How does a binder grip a surface made largely of charges and exposed backbone? This site, on a nucleotidyltransferase domain-containing protein from a Planctomycetota bacterium, sets a cluster of carboxylates between a lysine-bearing loop and a small hydrophobic patch. Covering charged groups strips away their water, a cost that well-placed partners must repay.

Target sequence: MNERSLRAIARKYRLDAVVLFGSRARGDAKPGSDFDVCVSAPRLRGNEAELAGDLIETLGEDVDLCLLERIGPSLLLSVALEGKLLWGRRDRFDRMRLSALRQWQDSRKYVEAVSAYLDRNAG

Starting nanobody: QVQLVESGGGSVQAGGSLRLSCAASGVIYSITRMGWFRQAPGKQREFVAAIKLRIGRQYYADSVKGRFTITRDNAKNTMYLQMDSLKPEDTAVYYCNAELRISPGYTKDYWGQGTQVTVSS

Structure prediction before any mutation:
Amino acid sequence: MNERSLRAIARKYRLDAVVLFGSRARGDAKPGSDFDVCVSAPRLRGNEAELAGDLIETLGEDVDLCLLERIGPSLLLSVALEGKLLWGRRDRFDRMRLSALRQWQDSRKYVEAVSAYLDRNAG
Amino acid sequence: QVQLVESGGGSVQAGGSLRLSCAASGVIYSITRMGWFRQAPGKQREFVAAIKLRIGRQYYADSVKGRFTITRDNAKNTMYLQMDSLKPEDTAVYYCNAELRISPGYTKDYWGQGTQVTVSS
């Protein structure tokens, strides 16, 4: 991962966060697997294809891009559980993770899974 | 569901060639990547080669670069592995693999039953 290029992309598109999730965040990706990348990009308008292209060039593989502002609760929870923050503020990312848990409050199965994960990874 | 059927395995002398085929059937429109893995007795399954179906980009393990070539026939939904300059170390069961995108962040792997490749010195 090239941090200088990623920082430049974050500045170019005024991203608040870049989060890797999916198989590459879990550590089970194979050669040729896509990068699953979710970004916080409140000021992005019509530039999604350009952003994806820049990320592909930096990461060296296809990117499946999503925006934290536009994804539903199920995907947000997946990003919160698996995600690795590549760029952005740690405290804002941690708040996003807790918010994702609250959005799934009416599912005991999901709440139990998230709580156990957080307890194992506290600290 | 996706089903993968390998063929083309067999025995060959070192320096020889074999061509493996993998035919995919079922709900194949979501396949994003196909490839080959191999497993020798007592060893872990290891990556050999892959091809991205949308753009045709190829990936190879270092141990096979320059000797193996992966291709795909889009019309027949069949992937091929041309294996040239075979070595005894290439002896293994070769497995066809397909990666399907189910949803963002989630993929599912399908595997064939394997085909034996044996290279005699």

All structures and binding effects here are computed, not measured. Numbering runs sequentially along each chain rather than following an antibody scheme.

Initially, binder K52, R54, R57 and R101 face the target's acidic D34, D36, E61, D62 and D64, while binder D109 pairs with target K30. Each mutant is built on and compared with the working design, the best so far.

What's the binding verdict on R54H+R101N?

Unfavorable: predicted binding is far weaker. Binder R54 in CDR2 forms a salt bridge with target D62, and R101 in CDR3 bridges target D34, D36 and D64. The mutant has no reliable pose, plausibly because shorter, largely neutral side chains leave these acids unpaired.

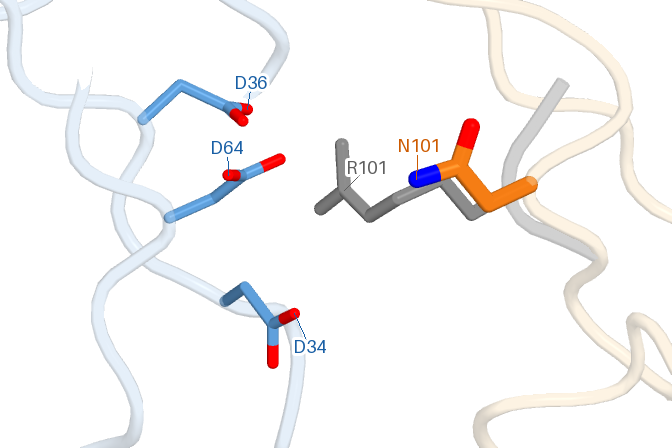
R101N, overlaid on the earlier pose, with the old side chain gray, the new one orange and target D34, D36 and D64 blue. In every panel, a dashed line is a polar contact in that particular model; the description keeps to bonds found in a majority of the models.

Could you tell me whether Y106N+D109H improves affinity?

No, predicted affinity drops. In CDR3, Y106 only grazes target R26, S78 and E82, whereas D109 pairs with target K30. Losing that charge pair is the likelier cause, though the mutant cannot be placed with confidence.

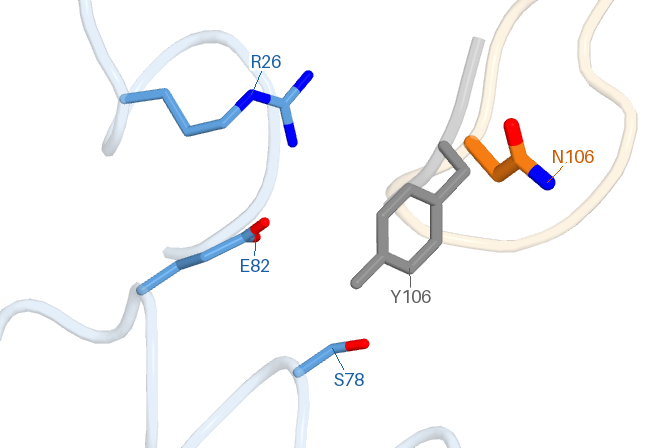
Y106N with target R26, S78 and E82.

Would R57Q+G105W make the nanobody bind any differently?

Yes, far more weakly, by prediction. R57 in CDR2 engages target E61 and the G60 backbone, while the backbone of G105 in CDR3 hydrogen-bonds to target R26 and D36. Lost charge or added bulk could be responsible, and the mutant's pose is too uncertain to say which.

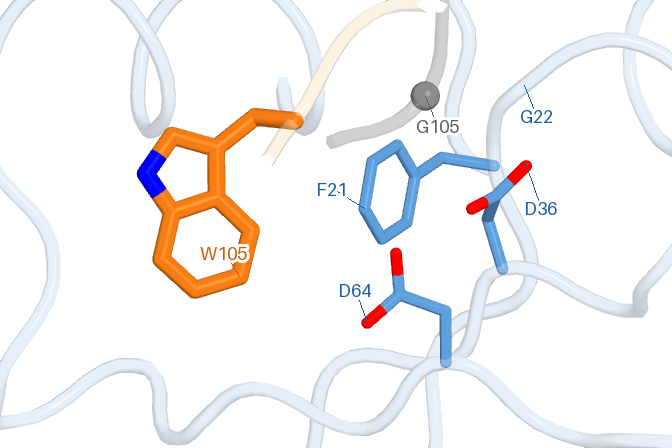
G105W, overlaid on the earlier pose, with target F21, G22, D36 and D64.

Does the Y59K+R101T mutant still hold onto the target as well as before?

No, it is expected to hold less well. Y59 in CDR2 lies against target G32 and hydrogen-bonds to target E61. No dependable pose emerges, but lysine lacks that flat ring, and threonine cannot reproduce binder R101's salt bridges.

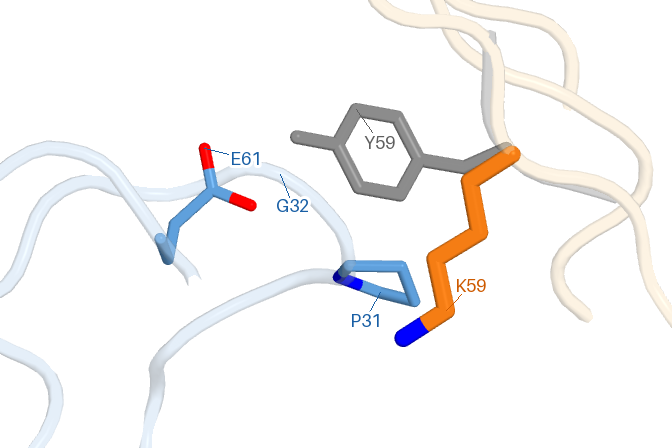
Y59K, overlaid on the earlier pose, with target P31, G32 and E61.

If R33L+G105H were made, would binding suffer?

No, predicted binding improves, and this becomes the working design. L33 in CDR1 keeps the arginine's contacts with target K30 and G32. Where glycine offered only backbone, H105 nestles against target F21, D36, D64, L65, C66 and L75, hydrogen-bonding to D36 and, through its backbone, to D64. Binder E99 also gains a salt bridge to target K30, while binder P104 leaves target L75. Filling the patch probably helps, although neither substitution is tested alone.

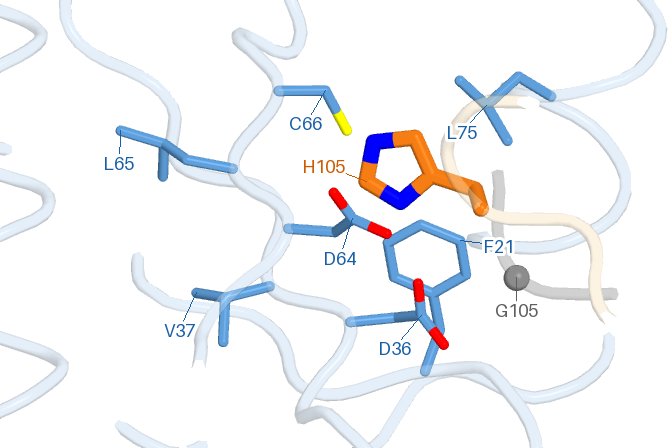
G105H with target F21, D36, D64, L65, C66 and L75.

What's the verdict on R57S+D109E?

Unfavorable: computed binding is much weaker. Serine cannot replace binder R57's salt bridge to target E61, and glutamate keeps the charge facing target K30 but extends its reach. With no trustworthy pose, either may contribute.

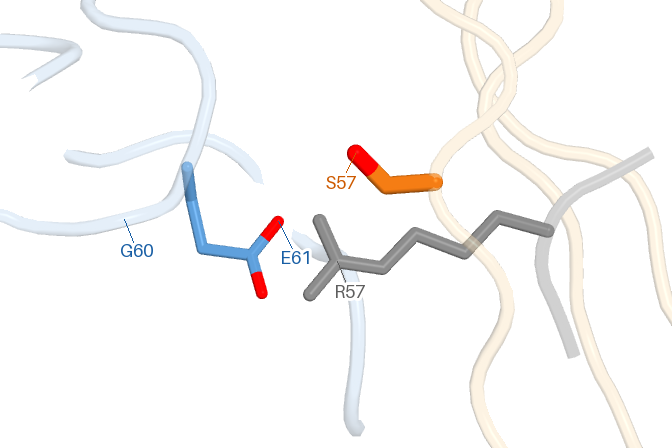
R57S with target G60 and E61.

Can you say whether L33I+N97F improves affinity?

No, modelled affinity falls sharply. Binder L33 and N97, in CDR3, both touch target K30. A beta-branched side chain and a large ring might crowd that loop, but the mutant's placement is uncertain.

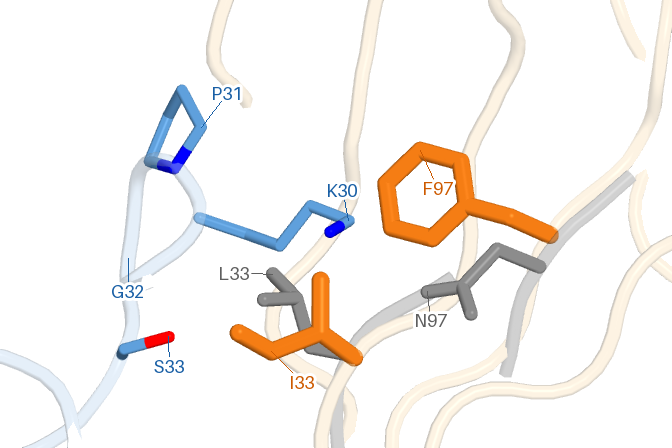
L33I+N97F with target K30, P31, G32 and S33.

Would R101K+H105R change how the nanobody binds?

Yes, it is predicted to bind more weakly. Binder R101 pairs with target D34 and D64, and H105 occupies the partly hydrophobic patch. No clear pose results. Lysine preserves the charge at 101, whereas a long, charged arginine may suit the patch less well than a compact ring.

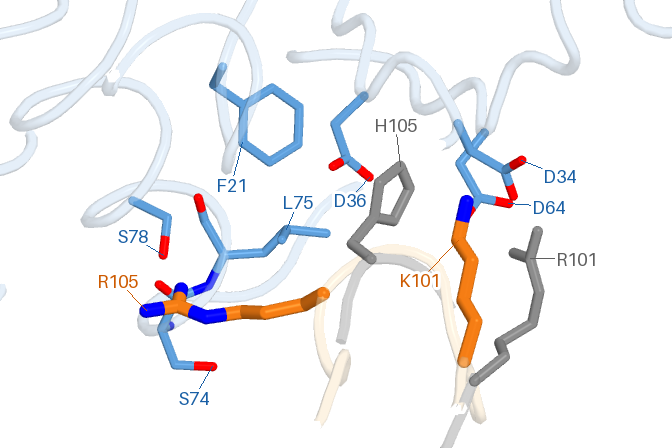
R101K+H105R, overlaid on the earlier pose, with target F21, D34, D36, D64 and L75.

Does L53V+R101K hold on as well as the working design?

Yes, even better in the prediction, and both substitutions are kept. K101 retains the bridges to target D34 and D64, which points to H105R as the previous mutant's problem. Position 53 in CDR2 makes no lasting contact either way. Binder K52 gains packing against target G32 and H105 loses its backbone bond to target D64, so the contacts do not clearly explain the gain.

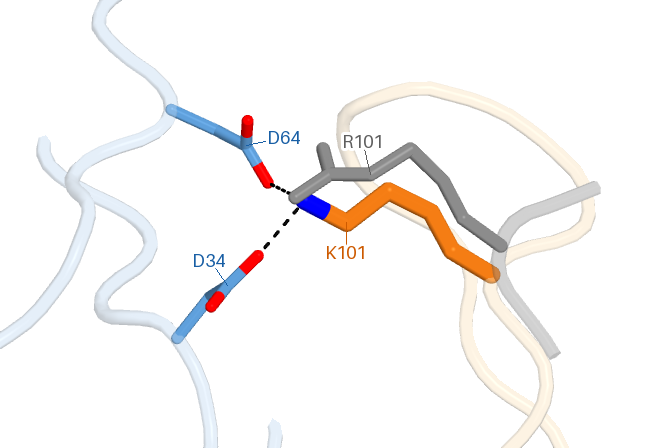
R101K with target D34 and D64.

If Y59N+E99D were made, would binding suffer?

Yes, predicted binding suffers badly. Binder N59 touches target P31 but loses the tyrosine's contacts with G32 and E61. D99 in CDR3 keeps the salt bridge to target K30, yet gives up packing there and a hydrogen bond to target S33. Thinner coverage of this loop may be the cost.

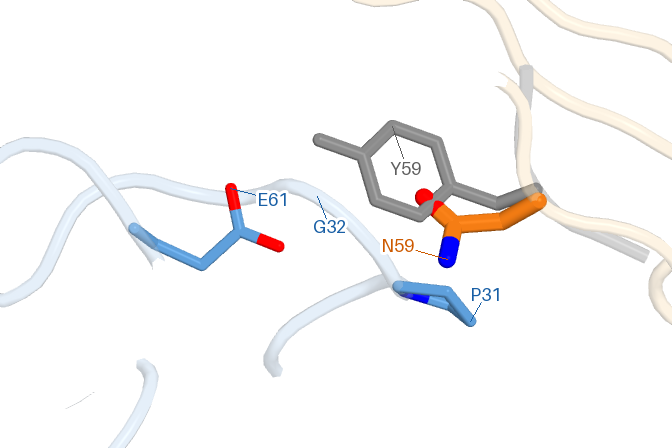
Y59N with target P31, G32 and E61.

What's the binding verdict on L33T+Y59L+E99Q?

Unfavorable: far weaker binding is expected. All three original residues contact the target loop from K30 to S33. The pose is unresolved, but leucine lacks the hydroxyl for target E61, and glutamine lacks the charge for target K30.

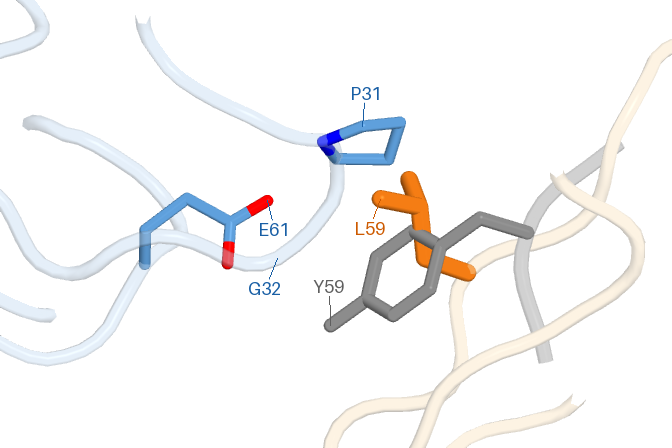
Y59L with target P31, G32 and E61.

Could you tell me whether Y29S+I55N+E99D improves affinity?

Yes, computed affinity improves, and all three carry forward. Positions 29 in CDR1 and 55 in CDR2 have no persistent target contact before or after. D99 loses the bond to target S33 but still packs and pairs with target K30, and binder R54 regains its bridge to target D62 as some packing elsewhere disappears. The source of the gain is unclear, but tolerance of E99D casts suspicion on Y59N in the earlier pairing.

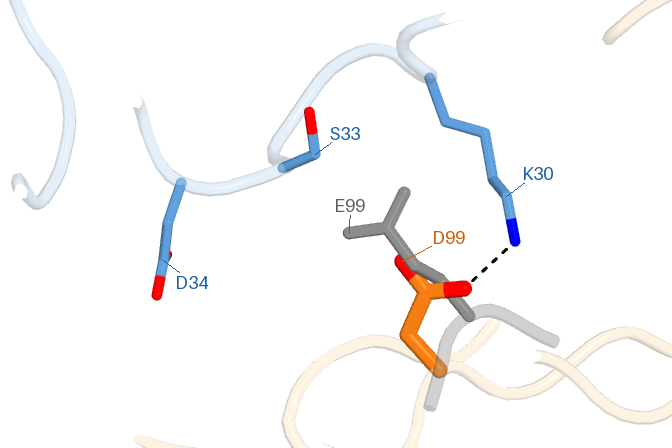
E99D with target K30, S33 and D34.

Would I28T+S30L+D109S leave binding any different?

Yes, weaker in the model. Binder positions 28 and 30 in CDR1 make no steady contact in either form. S109 trades the salt bridge to target K30 for a hydrogen bond, and binder D99 stops packing there, suggesting a looser hold on that lysine.

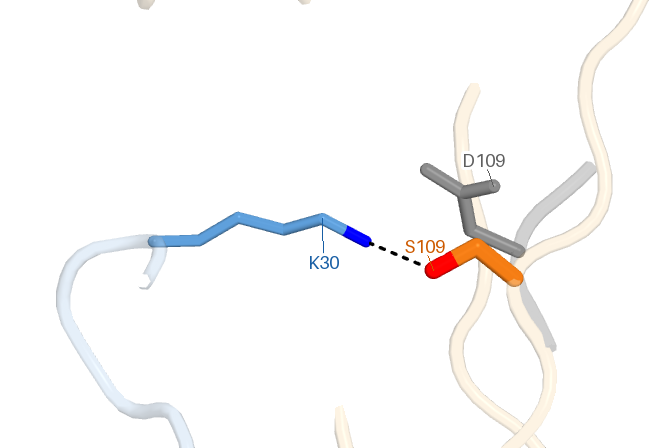
D109S with target K30.

Does S30L+Q58T+S103A still hold the target as well?

Yes, it is predicted to hold better, and becomes the working design. None of these positions, in CDR1, CDR2 and CDR3 respectively, contacts the target consistently. Binder H105 recovers its backbone hydrogen bond to target D64, so the benefit may be indirect.

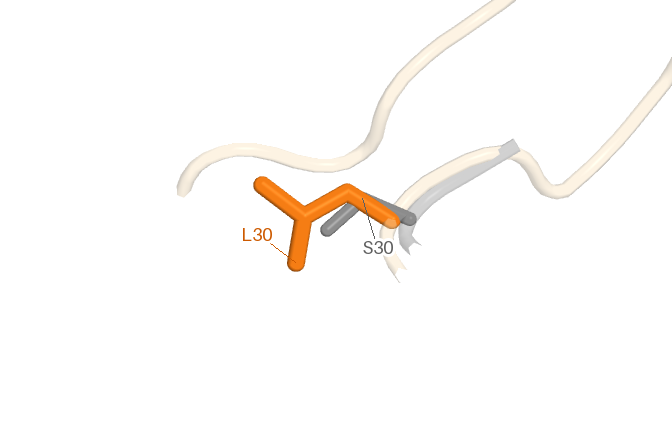
S30L, with no target residue close enough to draw.

If L33F+Y59R were made, would binding suffer?

Yes, severely, by prediction. Binder F33 spreads across target K30 through S33, where leucine touched only G32. R59 swaps the hydrogen bond to target E61 for a salt bridge but loses target G32, and binder K52 stops packing against target D62. The added contacts apparently cannot make up for the altered fit.

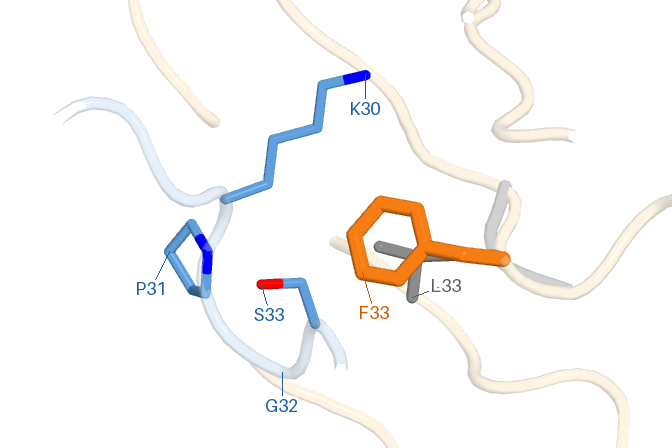
L33F with target K30, P31, G32 and S33.

What's the verdict on R54K+P104Y?

Unfavorable: modelled binding weakens. K54 still pairs with target D62. In CDR3, where proline merely brushed target D64, Y104 rests against D64 and L65 and hydrogen-bonds to the latter's backbone. However, binder K52 loses its packing and salt bridge with target D62, which may outweigh the gains.

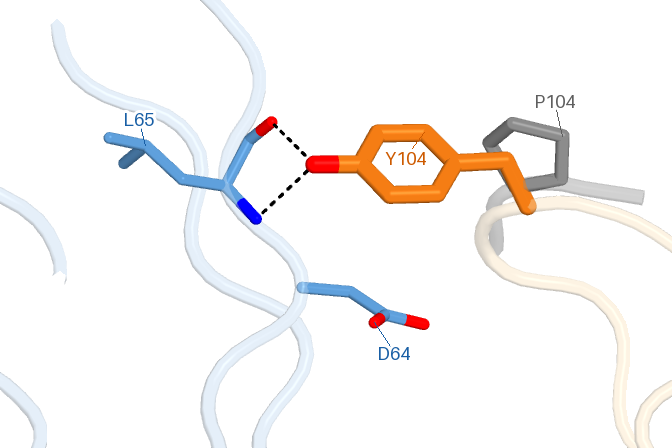
P104Y with target D64 and L65.

Can you say whether R57Y+Y59H+D109P improves affinity?

No, predicted affinity drops steeply. Y57 loses the links to target G60 and E61, H59 keeps its loop packing without the bond to target E61, and P109 scarcely reaches target K30. Removing three polar anchors together probably explains the loss.

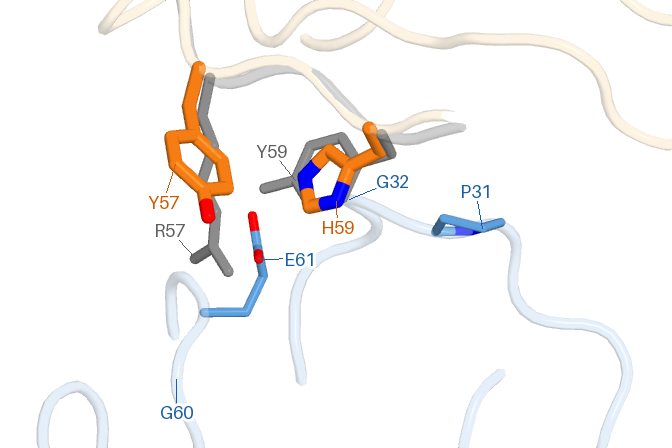
R57Y+Y59H with target P31, G32, G60 and E61.

Which design comes out best?

It carries Y29S+S30L+R33L+L53V+I55N+Q58T+E99D+R101K+S103A+G105H. Its interface is confidently modelled, and its predicted binding is far better than the starting nanobody's.

Final sequence: QVQLVESGGGSVQAGGSLRLSCAASGVISLITLMGWFRQAPGKQREFVAAIKVRNGRTYYADSVKGRFTITRDNAKNTMYLQMDSLKPEDTAVYYCNADLKIAPHYTKDYWGQGTQVTVSS

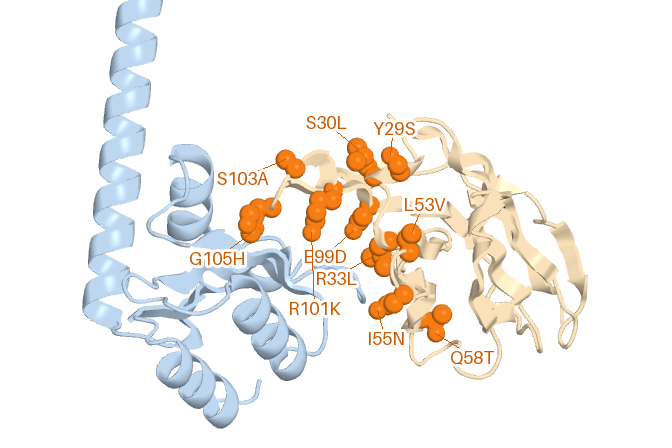
The final complex, with the target pale blue, the binder pale orange and the substituted side chains as orange spheres.

What does this target want from a binder?

The predictions favor positive side chains at binder positions 52, 54, 57 and 101, facing the acidic cluster, and carboxylates at 99 and 109, facing target K30. Lysine serves at 101, and aspartate at both acidic positions. They also favor histidine at 105, combining packing on the hydrophobic patch with a hydrogen bond to target D36. Against the target's K30 to G32 loop, they prefer binder L33, Y59 and N97, supported by framework F37 and F47.

They discourage neutralizing the charged anchors, placing tryptophan or arginine at 105, and adding aromatic bulk at 33 or 97. Every mutant replacing binder R57, Y59 or D109 fares worse, although each carries other substitutions, so individual blame remains an inference. Extra contacts alone do not ensure better predicted binding, and appear most useful when the existing charge pairs and loop packing survive.